Antibody Fv design against a bacterial DUF6429 domain-containing protein

Target, a DUF6429 domain-containing protein: MDEQDIDTDRIDEAVLALMFLTLHDLDRTSGTCRAWKTFDWDALGRLYEGGLINNPVGKAKSVVLTSAGRERCERLFHGLFCARRKASV

Starting Fv, with heavy (HC) and light (LC) chains each numbered sequentially: VH: QVQLQQSGPRLVRPSQTLSLTCAISGDSLTSLYPFLSWIRQSPSRGLEWLGRTVTNAGGRNYYAVSVKSRITVNPDTSRNQFTLQLNSVTPEDTALYYCARLKYLSKDSYYFQYWGQGTLVTVSS VL: QSALTQPASVSGSPGQSITISCTGTSSDVGNYDSVSWYQQHPDKAPKVLLYDVSKRPSGVSSRFSGSKSGNTASLTISGLQAEDQADYHCSSYAGDNTFVFGGGTKLTVL

All structures and binding outcomes here are predictions from a modeled interface, not measurements.

Trial 1. HC Thr30→Tyr + HC Arg60→Val + LC Arg56→Glu. In the starting parent, HC Arg60 hydrogen-bonds to target Tyr48 and lies against Tyr48 and Glu49, while the other two only graze the target. The variant underperforms in silico and is dropped. HC Tyr30 gains a backbone hydrogen bond to target Glu13. HC Val60 keeps the packing but not the bond to target Tyr48, and HC Tyr62 loses its bond to target Glu49. These losses may outweigh the gains.

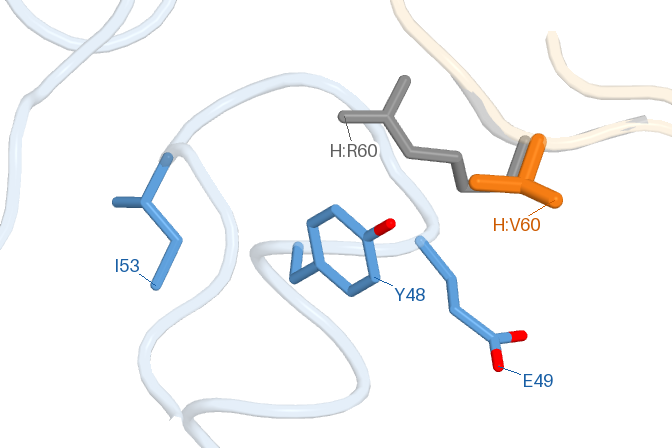
HC Arg60→Val beside target Tyr48 and Glu49, with the old side chain gray, the new one orange and target residues blue. In every panel, a dashed line is a polar contact in that particular model; the text follows the consensus of the predictions, so the two can differ.

Trial 2. HC Phe35→Leu + HC Gly59→Ser + LC Ser58→Arg. HC Phe35 rests on target Glu49 and Gly50; the others make only light contact. The predicted effect is negative, so the parent stays. HC Leu35 hardly reaches target Glu49, and HC Asn56 and Arg60 lose their hydrogen bonds to the target backbone. The aromatic ring may help seat this region.

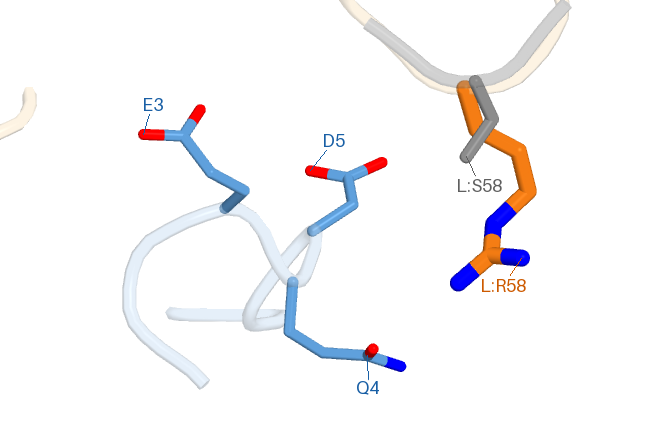
LC Ser58→Arg near target Glu3, Gln4 and Asp5.

Trial 3. HC Asn56→Met + HC Gly58→Tyr + LC Ser58→Asp. HC Asn56 hydrogen-bonds to the backbone of target Gly50, while HC Gly58 and LC Ser58 brush target Gly51 and Asp5, respectively. The variant is predicted to bind far worse and is dropped. It cannot be placed reliably on the target, so its contacts are unknown. Methionine's lack of a side-chain hydrogen-bond donor is one possible cause.

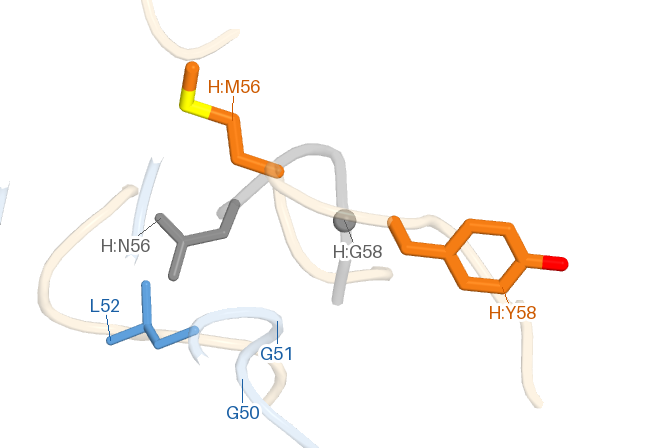
HC Asn56→Met + HC Gly58→Tyr, overlaid on the parent's pose near target Gly50, Gly51 and Leu52.

Trial 4. HC Tyr104→Arg. The tyrosine lies against target Arg46. This variant outperforms the parent in silico and replaces it. HC Arg104 contacts both Arg46 and Glu49 of the target, and HC Lys103 gains a hydrogen bond to target Thr8 and a salt bridge to target Asp9. A flexible, positive side chain probably suits this acidic surface and may help its neighbor settle.

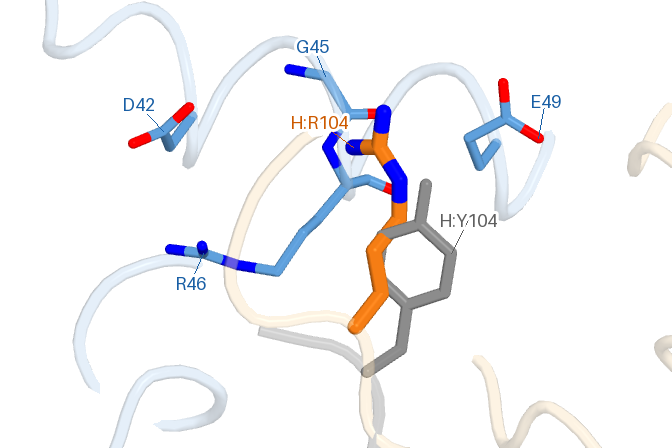
HC Tyr104→Arg with target Asp42, Gly45, Arg46 and Glu49.

Trial 5. HC Ser106→Tyr. The serine sits against target Asp42. The predicted effect is strongly negative, and the change is discarded. HC Tyr106 instead engages target Ile6 and Thr8, while the HC Arg101 salt bridge to target Asp9 and the HC Lys103 bond to target Thr8 disappear. Target Asp5 gains LC partners but also comes near the like-charged LC Asp52. The bulky ring seems to shift the binding pose.

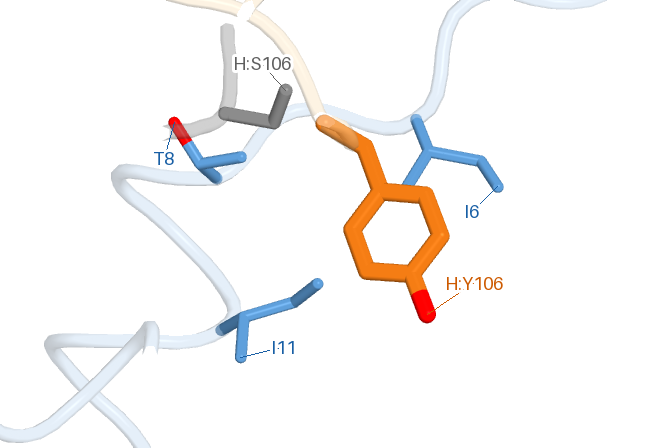
HC Ser106→Tyr near target Ile6, Thr8 and Ile11, with the parent overlaid on the new pose.

Trial 6. HC Leu29→Asn + HC Tyr33→Gln. The leucine skims target Asp9; the tyrosine hydrogen-bonds to target Asp12 and packs among Asp12, Arg46, Gly50 and Leu52. Predicted binding is about the same, and the parent stays. HC Gln33 keeps the hydrogen bond with less packing, and a new salt bridge from HC Arg104 to target Glu49 may compensate.

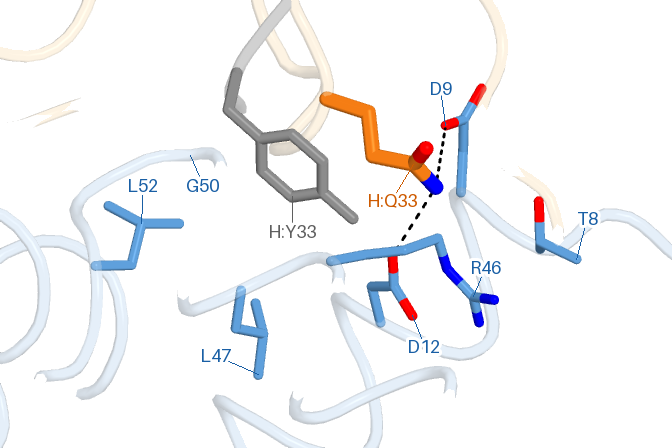
HC Tyr33→Gln with target Asp12, Arg46, Gly50 and Leu52.

Trial 7. HC Lys103→Tyr + HC Arg104→Tyr + LC Pro57→Arg. The lysine bonds to target Thr8 and Asp9, the arginine lies along target Arg46 and Glu49, and the proline grazes target Asp5. The combination underperforms in silico and is dropped. HC Tyr103 bonds to the backbone of target Ile6 instead, and HC Tyr104 retains only target Arg46. LC Arg57 pairs with target Asp5, apparently too little to offset the charges removed from CDR-H3.

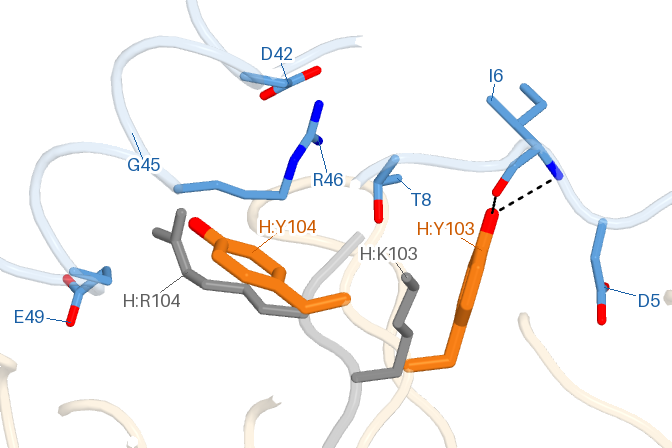
HC Lys103→Tyr + HC Arg104→Tyr with target Ile6, Thr8, Arg46 and Glu49.

Trial 8. HC Leu29→Gln + HC Gly58→Phe + HC Ser106→Phe. Only the serine has a firm contact, with target Asp42. Predicted binding is worse, so the parent stays. HC Phe58 gains packing against target Gly51, Thr66 and Ala68, but HC Phe106 moves to target Ile6 and HC Arg104 leaves target Glu49. As in trial 5, a ring at HC 106 may displace the loop.

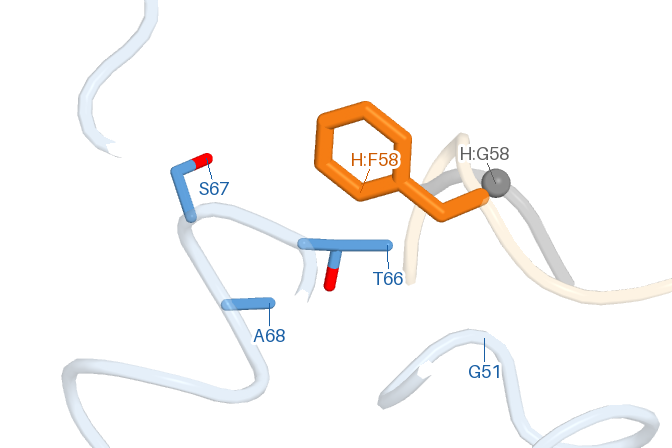
HC Gly58→Phe with target Gly51, Thr66 and Ala68.

Trial 9. HC Arg104→Tyr + HC Lys107→Arg + LC Pro57→Leu. HC Arg104 contacts target Arg46 and Glu49; the lysine and proline brush target Asp42 and Asp5, respectively. The predicted effect is negative, and nothing is kept. HC Tyr104 packs only against target Glu49, and the other new residues make no stable contact. Losing the positive charge at HC 104 is a plausible cause, consistent with trial 4.

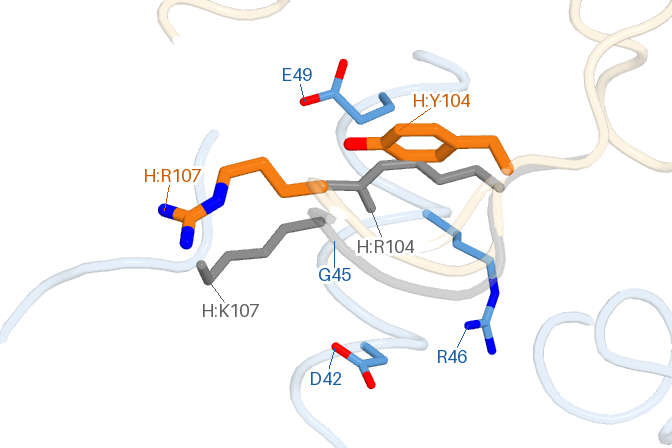
HC Arg104→Tyr + HC Lys107→Arg with target Asp42, Arg46 and Glu49.

Trial 10. HC Ser28→Ala + HC Pro34→Phe. The serine just reaches target Glu13, and the proline has no lasting target contact. The pair outperforms the parent in silico by a wide margin and is carried forward. Neither new residue holds the target, but HC Thr30 gains a backbone hydrogen bond to target Arg72, HC Leu32 reaches target Leu16, and HC Val54 meets target Gly50. HC Arg60 loses its bond to target Tyr48, and HC Arg104 leaves target Arg46. The benefit looks indirect, perhaps because replacing a rigid proline lets CDR-H1 reshape.

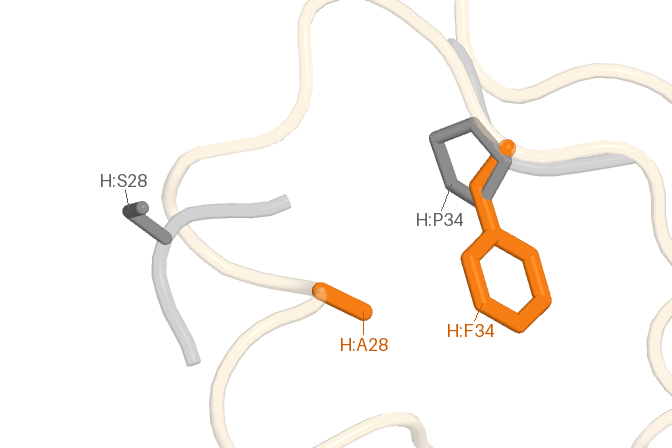
HC Ser28→Ala + HC Pro34→Phe, with the earlier binder overlaid on the new pose and no target residue close enough to draw.

Trial 11. HC Asn56→His + HC Ser106→Lys. The asparagine bonds to the backbone of target Gly50, and the serine touches target Asp42. The variant is predicted to bind far worse and is dropped. Both contacts survive and the histidine adds packing, yet HC Thr30 and Ser31 lose their backbone bonds to target Arg72, and HC Tyr33 stops packing against target Asp12. The larger side chains may push CDR-H1 out of place.

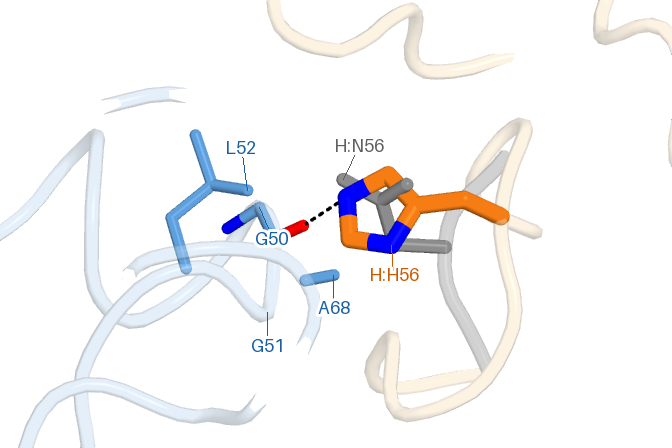
HC Asn56→His with target Gly50, Gly51, Leu52 and Ala68.

Trial 12. HC Leu32→Trp + HC Arg104→Tyr + HC Lys107→Arg. The leucine nestles among target Asp12, Glu13, Leu16, Arg72 and Leu76; the arginine contacts target Glu49, and the lysine grazes target Asp42. The predicted effect is strongly negative, so the parent stays. HC Trp32 spreads more widely but loses target Leu16. HC Tyr33 trades its bond to target Asp12 for one to the backbone of target Arg46, and HC Thr30 releases target Arg72. Tryptophan may crowd the site, though the change at HC 104 probably contributes too.

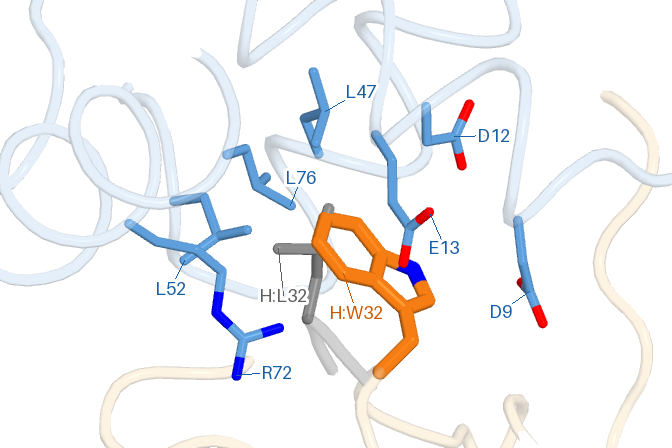
HC Leu32→Trp among target Asp12, Glu13, Leu52, Arg72 and Leu76.

Trial 13. HC Arg60→Leu + HC Leu105→Arg. The arginine lies against target Tyr48 and Glu49 and pairs backbones with Glu49; the leucine's backbone bonds to target Arg46. The predicted effect is roughly neutral, and the parent stays. These contacts all persist, probably because backbone bonds tolerate different side chains. HC Tyr62 loses target Glu49, while HC Arg104 gains a possibly offsetting salt bridge to it.

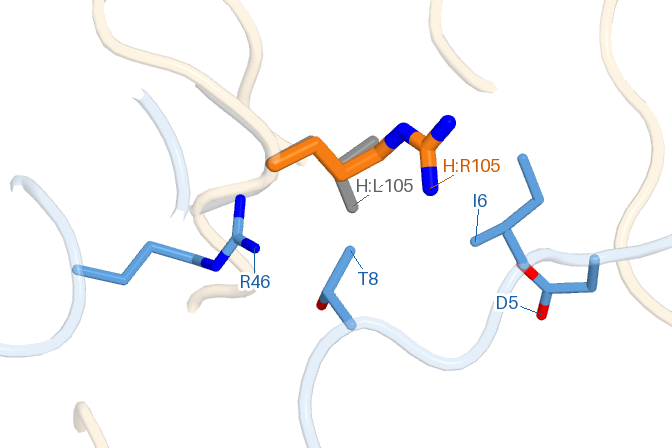
HC Leu105→Arg with target Asp5, Ile6, Thr8 and Arg46.

Trial 14. HC Ala28→Ser + HC Ser31→Thr + LC Tyr51→His. The alanine has no stable contact, the HC Ser31 backbone bonds to target Arg72, and the tyrosine skims target Asp5. The variant is predicted to bind better and becomes the parent. HC Thr31 keeps the bond to target Arg72, HC Thr30 loses its own, and the other new residues make no lasting contact. The contacts do not explain the gain.

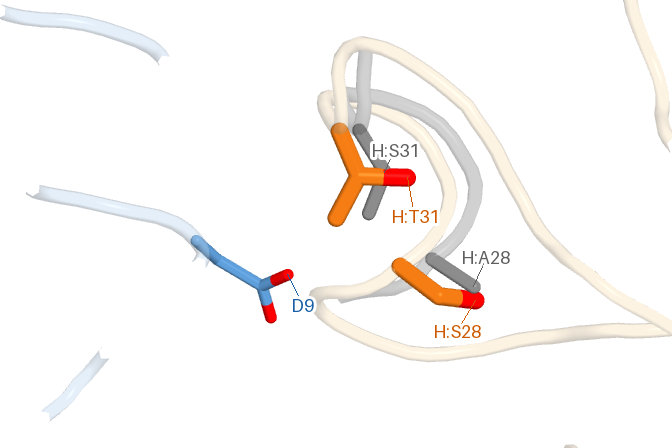
HC Ala28→Ser + HC Ser31→Thr with target Asp9.

Trial 15. HC Tyr33→Trp + HC Asn56→Gln + HC Leu105→Ala. The old residues hydrogen-bond to target Asp12, Gly50 and Arg46, respectively, the leucine through its backbone. The variant underperforms severely in silico and is dropped. No reliable pose emerges, so crowding by the larger residues at HC 33 and 56 is only a guess.

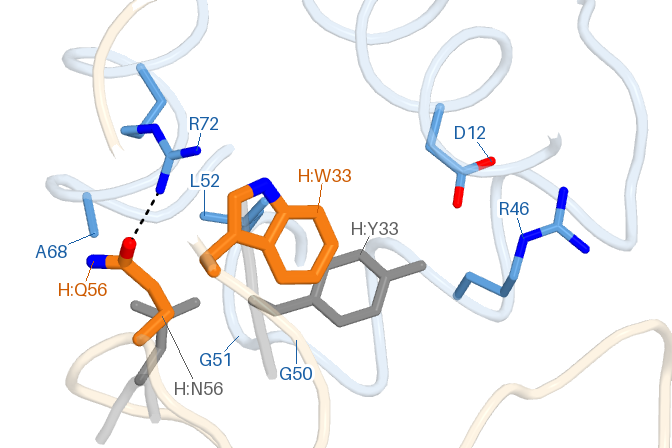
HC Tyr33→Trp + HC Asn56→Gln with target Asp12, Arg46, Gly50 and Leu52.

The best design is that of trial 14, predicted to bind far better than the start. It carries HC Ser31→Thr + HC Pro34→Phe + HC Tyr104→Arg + LC Tyr51→His.

Final Fv: VH: QVQLQQSGPRLVRPSQTLSLTCAISGDSLTTLYFFLSWIRQSPSRGLEWLGRTVTNAGGRNYYAVSVKSRITVNPDTSRNQFTLQLNSVTPEDTALYYCARLKRLSKDSYYFQYWGQGTLVTVSS VL: QSALTQPASVSGSPGQSITISCTGTSSDVGNYDSVSWYQQHPDKAPKVLLHDVSKRPSGVSSRFSGSKSGNTASLTISGLQAEDQADYHCSSYAGDNTFVFGGGTKLTVL

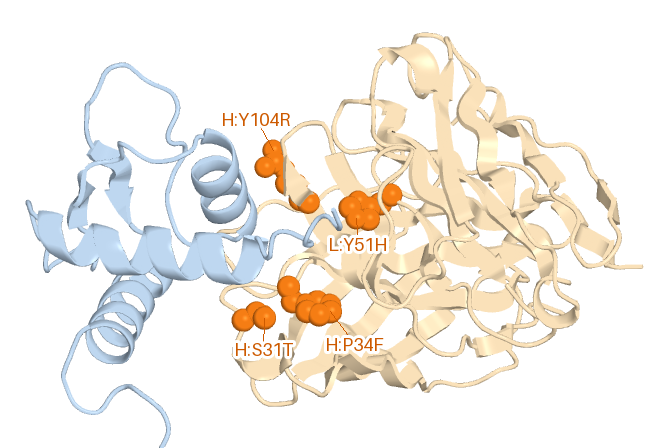
The final complex, with the target pale blue, the binder pale orange and side chains that differ from the start as orange spheres.

The predictions favor an interface carried by the HC, with positive side chains facing the target's acids: HC Arg101 and Lys103 at target Asp9, and HC Arg52 and Arg104 at target Glu49. Of these, only HC Arg104 is tested alone. They also favor HC Leu32 near target Leu16, HC Phe35 over target Glu49 and Gly50, a hydrogen-bond donor at HC 33 for target Asp12, and compact HC Asn56 at the backbone of target Gly50. HC Phe34 may help indirectly, although its effect is never isolated. HC 60 and 105 bond through their backbones and appear more tolerant.

The predictions argue against tyrosine at HC 104 or 106. With less certainty, because the changes come in combinations, they also disfavor other large residues at HC 106 and added bulk at HC 32 or 56, even where it creates new contacts.